# Side-chain changes in a minibinder against a bacterial VOC family protein

A protein surface rich in methionine poses a problem of fit. Its flexible, nonpolar side chains can settle against many shapes, while the polar groups between them are costly to bury without partners. The target here, a bacterial VOC family protein, presented such a surface across its strands and loops.

Target sequence: MVKAIPDGYHTLTPYLVVGDAAKAIEFYRKAFGVTEIMRMVEPGGKRIMHAELMVGDSRLMLSDTYAEMGGKNPKDLKGTPVTVHVYSEDADALAARASKAGAKIIMPVAEMFWGDRFGKVKDPFGHEWSIATHVKDLTPAQFAKAAAAAFEQHEALQKKAPARKKATAKKKATKKRK

The starting binder had 76 residues and met the target with two helices.

Starting sequence: GREALIAEAREAFDEAWDAFRRRLKAVKARGDEDGDEDEELKFIFEELQFSIIRQYIRFAKDDDDGLRRLIAELRR

This is the structural model for those sequences.
């Protein structure tokens, strides 16, 4: 009897579409230390129809963009609604390595109230990655206290920010139509 | 042997890809890119793309019968 979830796979596997999969594989090798499992190049062409990488204990799939079949990558869409979350032994080192390989730091790694060191990068192909290391287990009470303190700090900072006034209280401009 | 079966699987894929490419060119030449045939071609492309995963899994599991079935599917 065959296994429904094959050895080497988990229930979820991200499948990314990129503008240049050969370059993306090299970037992910440098940034995340991936191992290339396989790639299949289009017969008679240069585009990669399918590739699989190992990222730690997890598999990552990717392909080139096949626009003639309706495929789109983050640059085509000018964004992506997906962030791939990566737990690592050292989020600071991994984010720095990714940056050196060509990723843009969107959020520098810092210790968050929920007990992770956490940051975000955007790769040269437009995909977004969050990178974290779990460094502290919090009890529910500790979590609640830390969350409340973080909310109060954000509220204080919001009061000092240049106003993007909420529409709840006042008209934005005196000459604005009523 | 197994080497011959692997070679046959690759040949079946290349044949299916070539047939797909010919159909795609014909659809584009007619300017019928949003018709029913265009949607069928997108479905066929997905099947070809993911057949690569199915071949890899069957090779890793030494499933010769599964691979023979995949070859038959590709040639349909």
């Amino acid at each position: 009897m065959v296994k429904a979830i094959p050895d080497g796979y988990h229930t979820l596997t991200p499948y990314l579409v990129v503008g240049d999969a050969a370059k993306a594989i090299e970037f992910y090798r440098k940034a995340f230390g991936v191992t290339e499992i396989m790639r299949m190049v289009e017969p008679g062409g240069k585009r990669i129809m399918h590739a699989e990488l190992m990222v730690g204990d997890s598999r990552l799939m990717l392909s080139d963009t096949y626009a003639e079949m309706g495929g789109k990558n983050p640059k085509d869409l000018k964004g992506t609604p997906v962030t791939v979350h990566v737990y690592s032994e050292d989020a600071d080192a991994l984010a720095a390595r990714a940056s050196k390989a060509g990723a843009k730091i969107i959020m520098p790694v810092a210790e968050m109230f929920w007990g992770d060191r956490f940051g975000k990068v955007k790769d040269p192909f437009g995909h977004e990655w969050s990178i974290a290391t779990h460094v502290k287990d919090l009890t529910p009470a500790q979590f609640a206290k830390a969350a409340a303190a973080a909310f109060e700090q954000h509220e204080a900072l919001q009061k000092k920010a240049p106003a993007r006034k909420k529409a709840t209280a006042k008209k934005k401009a005196t000459k604005k139509r009523k | 042997g197994r080497e011959a079966l692997i070679a046959e699987a690759r040949e079946a894929f290349d044949e299916a890809w070539d047939a797909f490419r010919r159909r795609l060119k014909a659809v584009k030449a007619r300017g019928d890119e949003d018709g029913d045939e265009d949607e069928e071609l997108k479905f066929i492309f997905e099947e070809l793309q993911f057949s690569i995963i199915r071949q890899y899994i069957r090779f890793a599991k030494d499933d010769d019968d599964g691979l023979r079935r995949l070859i038959a599917e590709l040639r349909r």

All structures and outcomes were computed, and none was checked by experiment. Each mutant was made from the running best, initially the starting design, and compared with it.

## Asp14 to Phe and Trp17 to Asn

The interface after these changes in the first helix was predicted to be less stable. Binder Trp17 had lain against target Glu42, Pro43 and Met49 and hydrogen-bonded to the Pro43 backbone, whereas binder Asp14 only grazed that proline. The mutant could not be placed reliably. Loss of the broad indole ring was a plausible cause, although the two changes were not separated.

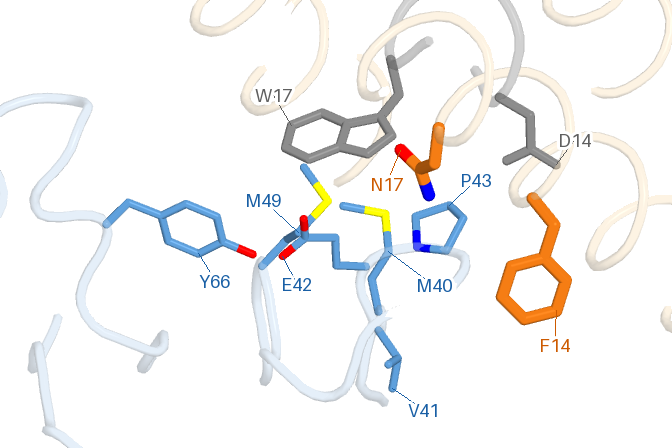
Asp14 to Phe and Trp17 to Asn near target Glu42, Pro43 and Met49, with old side chains gray, new ones orange and target residues blue. In every panel, a dashed line is a polar contact in that particular model; the text counts only contacts that most of the models share.

## Arg10 to Glu

The binder bearing Arg10 to Glu was predicted to engage the target less tightly than the running best. The arginine, in the first helix, had rested on target Met40, and with glutamate no dependable binding arrangement emerged. Either the shorter reach or the reversed charge could have been responsible.

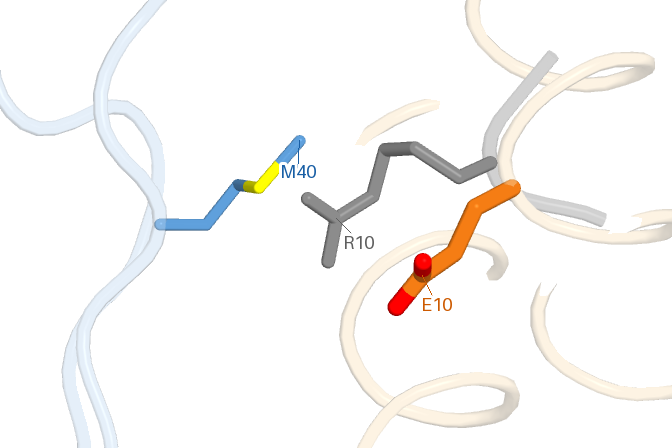
Arg10 to Glu beside target Met40, with the mutant laid onto the earlier design's pose.

## Gln49 to His and Arg58 to Tyr

The modelled complex with these changes in the second helix was about as tight as before. Binder Gln49 had hydrogen-bonded to target Tyr15 and the backbone of target Met49. Histidine bonded to target Tyr15 and His50, suggesting that another polar side chain could serve. Neither residue at binder position 58 made steady contact. The starting design remained the running best.

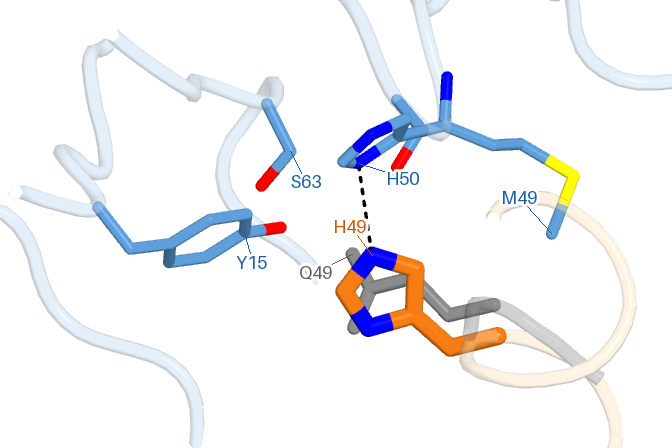
Gln49 to His among target Tyr15, Met49, His50 and Ser63.

## Phe45 to Leu

After Phe45 to Leu, the computed interface was less stable. This ring in the second helix had fitted against target Met49, Tyr66 and Met69, and the mutant had no well-defined position on the target. Since leucine is also nonpolar, the site probably favored the size or flat face of the ring.

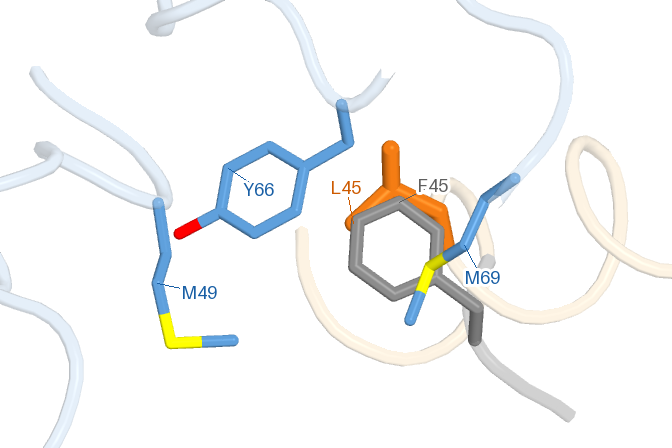
Phe45 to Leu beside target Met49, Tyr66 and Met69.

## Tyr56 to Gln

With Tyr56 to Gln, the binder was expected to hold the target more tightly, and it became the running best. The tyrosine, in the second helix, had leaned on target Ile37, whereas glutamine only brushed target Tyr9, Ile37 and Met38. These faint contacts did not explain the gain.

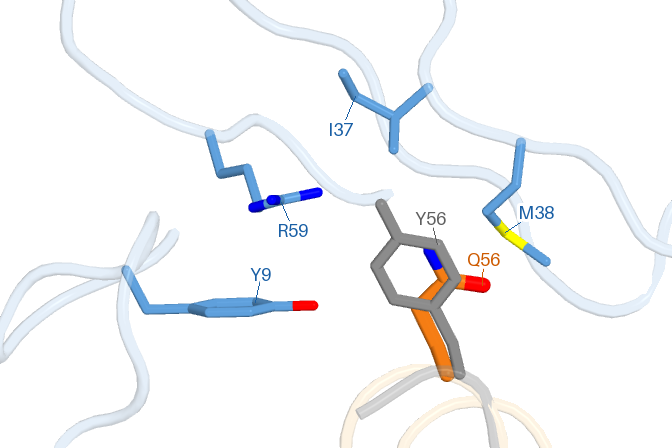
Tyr56 to Gln near target Tyr9, Ile37, Met38 and Arg59.

## Arg54 to Pro and Ile57 to Phe

The complex bearing this pair was predicted to be tighter, and both changes were carried forward. Binder Arg54 had lacked a steady partner, but proline sat against target His50. Binder position 57 exchanged target Pro6 for Ile37 and Met38.

Other contacts moved as well. Binder Ile52 left target Met40 and His50, the backbone of binder Gln49 gained a hydrogen bond to that histidine, and binder Leu24 reached target Glu68. Proline often bends a helix, so it may have reseated the second one, but neither change could be credited alone.

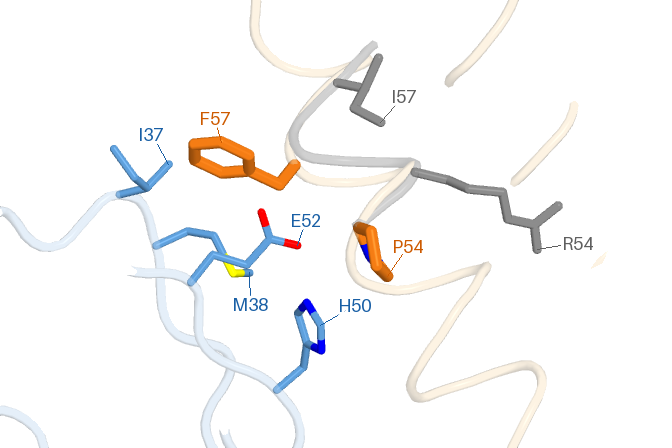
Arg54 to Pro and Ile57 to Phe near target Ile37, Met38, His50 and Glu52, with the old binder laid onto the new pose.

## Gln56 to Tyr

The interface after Gln56 to Tyr was modelled as more stable, making this mutant the running best. Glutamine had by then no steady contact. The restored tyrosine lay on target Met40, while binder Phe57 left target Ile37 and gained Arg39 and Met40. The reversed preference at position 56 suggested that the intervening changes had given the ring a more useful surface to cover.

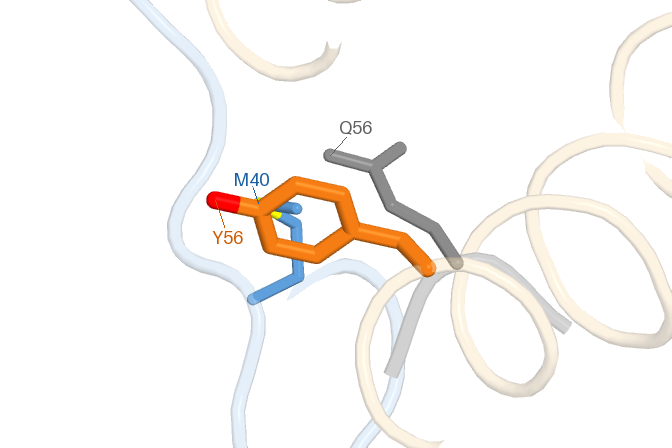
Gln56 to Tyr beside target Met40.

## Arg21 to Ala and Phe45 to Ile

The binder bearing these changes was predicted to engage the target far less tightly. Isoleucine kept target Met69 but lost Met49 and Tyr66, and binder Gln49 lost hydrogen bonds to target Tyr15 and Ser63. Binder Arg21, in the first helix, had only skimmed target Glu42 and Pro43, and alanine made no steady contact. Given the earlier leucine mutant, the missing ring was the likelier cause, though alanine may have contributed.

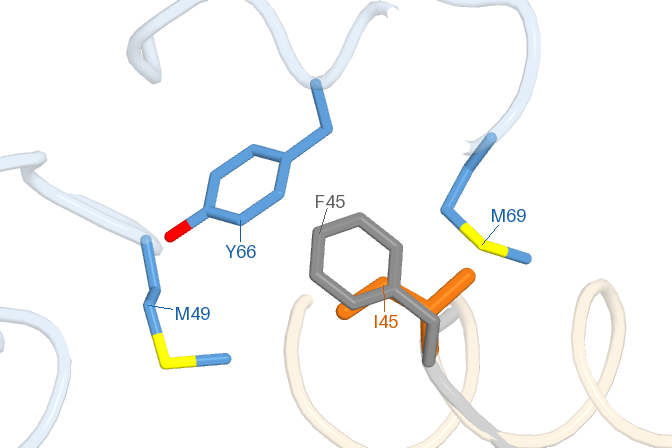
Phe45 to Ile beside target Met49, Tyr66 and Met69.

## Asp38 to Met

The computed complex with Asp38 to Met was tighter, and the change was kept. The aspartate, in the binder's second helix, had no lasting contact, and methionine only just reached target Glu68 and Met69. So little packing hardly accounted for the result. Removing a negative charge near target Glu68 may have helped.

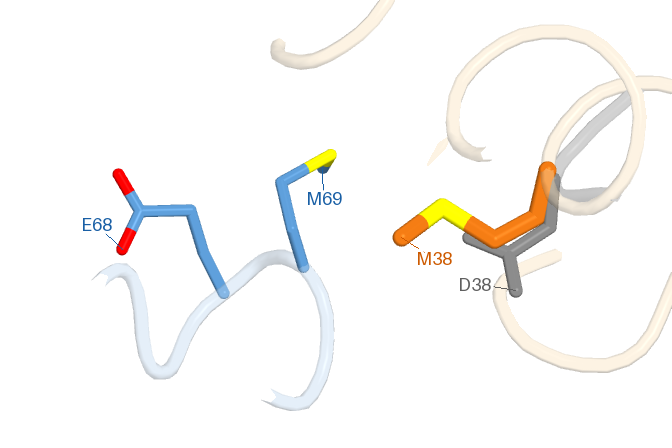
Binder Asp38 to Met near target Glu68 and Met69.

## Gln49 to Asn

Gln49 to Asn gave a less stable predicted interface. The binder's backbone still bonded to target His50, but the hydrogen bonds to target Tyr15 and the Met49 backbone disappeared. Asparagine carries the same amide on a chain one carbon shorter, so it probably could not reach those partners.

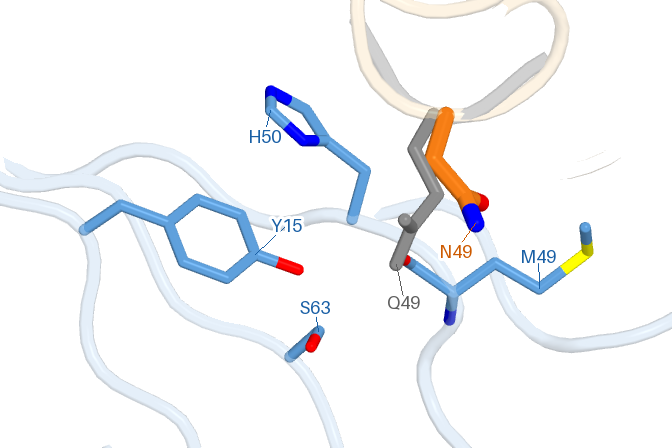
Gln49 to Asn among target Tyr15, Met49, His50 and Ser63.

## Phe50 to Ile and Phe57 to Ile

This double mutant was expected to bind less tightly than the running best. In the second helix, position 50 kept its contact with target Tyr15. At position 57, phenylalanine had spanned target Met38, Arg39 and Met40, while isoleucine touched only Met38. Reduced coverage of that strand was a reasonable explanation, although neither change was tested alone.

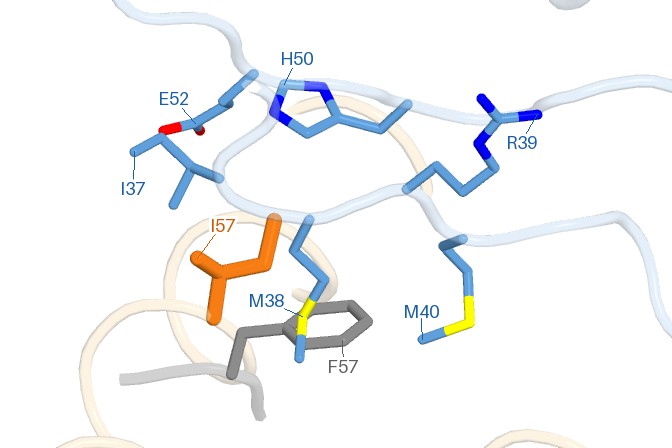
Phe57 to Ile near target Met38, Arg39 and Met40.

## Pro54 to Val

The complex with Pro54 to Val was predicted to be far looser. Proline had rested against target His50, and the mutant found no convincing placement. Valine is similarly small and nonpolar, which suggested that proline's ring or its effect on the backbone mattered.

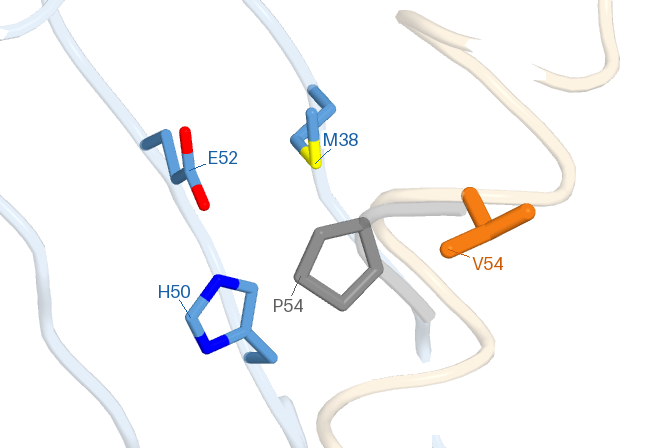
Pro54 to Val near target Met38, His50 and Glu52, with the mutant laid onto the earlier design's pose.

## Phe20 to Pro

The modelled interface after Phe20 to Pro was far less stable. Phenylalanine had covered target Met69, whereas proline made no steady contact. Despite some new contacts elsewhere, binder Phe13 lost target Pro43 and binder Gln49 lost its bond to target Tyr15. Proline lacks a backbone amide hydrogen, so the change may have distorted the first helix as well as removing an aromatic ring.

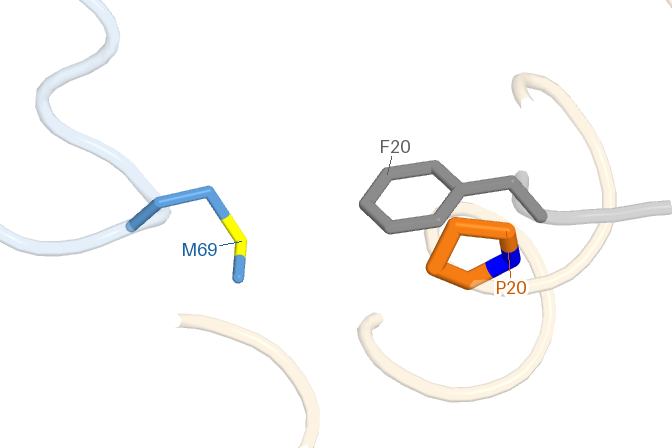
Phe20 to Pro beside target Met69.

## Leu24 to Trp and Gln49 to Ile

The binder carrying both changes was computed to engage the target less tightly. Tryptophan in the first helix met target Glu68 and Met69, just as leucine had. Isoleucine lay against target Met49 and His50 but made none of glutamine's hydrogen bonds. Their loss was the more plausible cause, consistent with the asparagine mutant, though a cost from tryptophan could not be excluded.

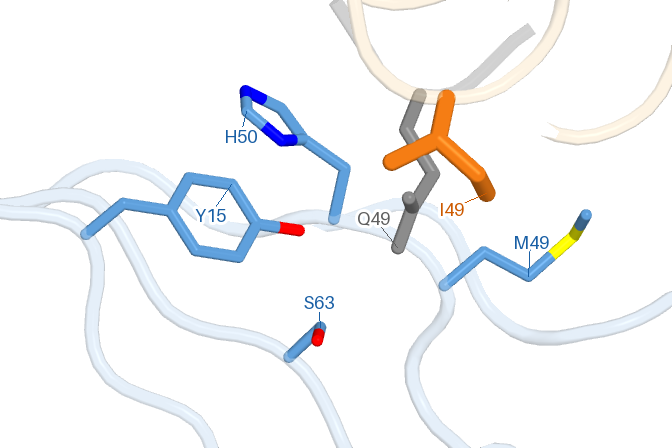
Gln49 to Ile among target Tyr15, Met49, His50 and Ser63.

## Arg10 to Lys

With Arg10 to Lys, the complex was about as tight in prediction as the running best, which stayed unchanged. Lysine lay on target Met40 as arginine had. Both offer a long hydrocarbon stem with a positive tip, which appeared to be sufficient.

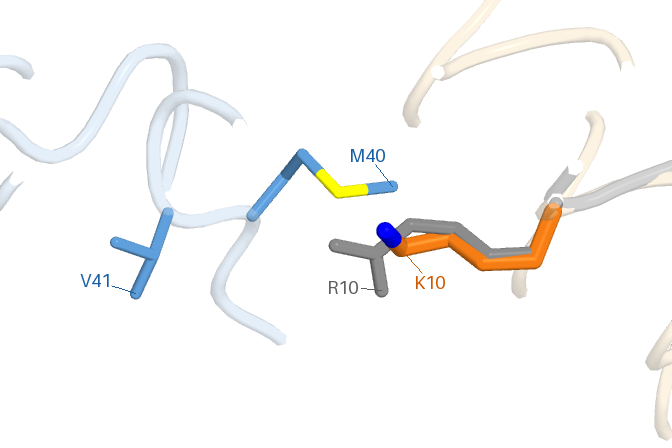
Arg10 to Lys beside target Met40 and Val41.

## Pro54 to Tyr

The interface after Pro54 to Tyr was expected to be far less stable. Without the proline against target His50, the binder again could not be positioned with confidence. Size alone was an unlikely reason, since small valine had also fared badly and the starting design had accommodated arginine. The rearranged interface seemed to depend on proline's geometry.

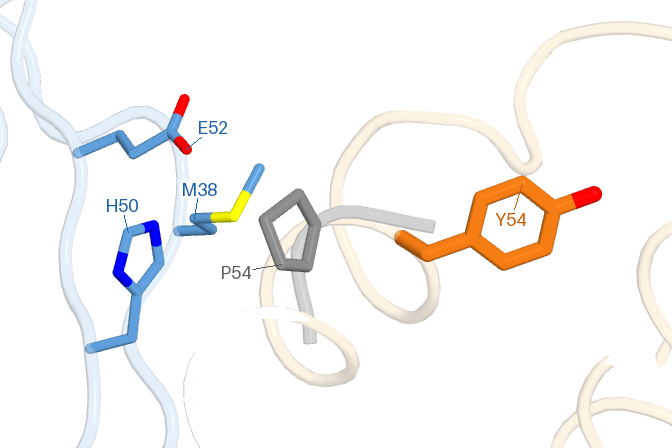
Pro54 to Tyr near target Met38, His50 and Glu52, with the mutant laid onto the earlier design's pose.

## Arg10 to Glu and Phe59 to Leu

This mutant was predicted to hold the target less tightly than the running best. Glutamate lost the contact with target Met40, while binder position 59, in the second helix, had no steady partner before or after. The earlier result for glutamate alone pointed to position 10, without ruling out an effect of leucine.

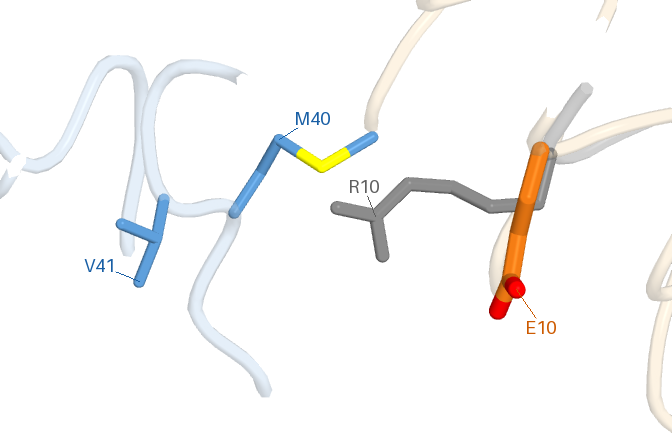
Arg10 to Glu beside target Met40 and Val41.

## Phe50 to Gln

The modelled complex with Phe50 to Gln was about as tight as before, and the change was not kept. Glutamine lay against target Tyr15 as the ring had. Binder Leu48 lost target Met49, and binder Arg58 lost a hydrogen bond to target Tyr9, so those contacts probably contributed little.

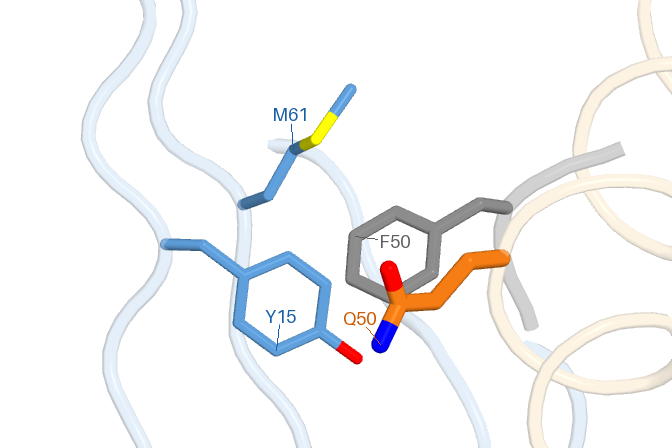
Phe50 to Gln near target Tyr15 and Met61.

## The overall best design

The overall best was the design obtained with Asp38 to Met. It also carried Arg54 to Pro and Ile57 to Phe, with position 56 returned to tyrosine. Its interface was confidently predicted and ranked far above that of the start.

Final sequence: GREALIAEAREAFDEAWDAFRRRLKAVKARGDEDGDEMEELKFIFEELQFSIIPQYFRFAKDDDDGLRRLIAELRR

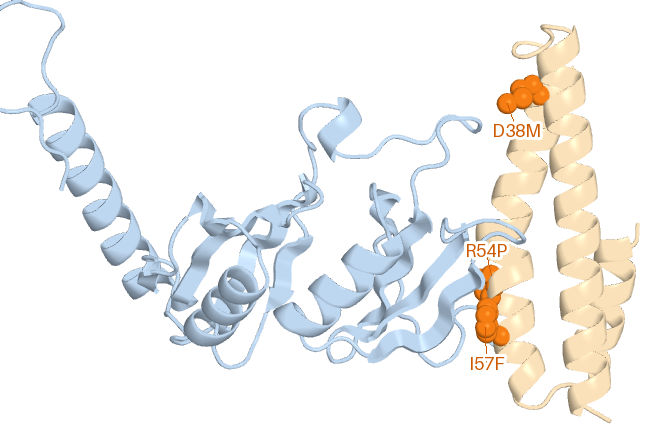
The whole final complex, with the target pale blue, the binder pale orange and side chains that differ from the start as orange spheres.

## What the target wanted from a binder

The predictions favored broad rings over the target's methionines. In the first helix, binder Phe13 and Trp17 covered the region around target Pro43 and Met49, and binder Phe20 covered target Met69. In the second, binder Phe45 bridged target Met49, Tyr66 and Met69, while binder Tyr56 and Phe57 covered the strand bearing target Met40. Tyrosine was preferred at position 56 only once Pro54 and Phe57 were present.

Elsewhere on the binder, the predictions favored a long, positive side chain at position 10, methionine over aspartate at 38, and proline at 54 against target His50. Position 49 called for a polar group able to reach target Tyr15, as glutamine and histidine did, whereas position 50 needed no aromatic ring.

The predictions argued against glutamate at position 10, proline at 20, branched aliphatic side chains at 45 and probably 57, a shorter or nonpolar residue at 49, and valine or tyrosine in place of Pro54.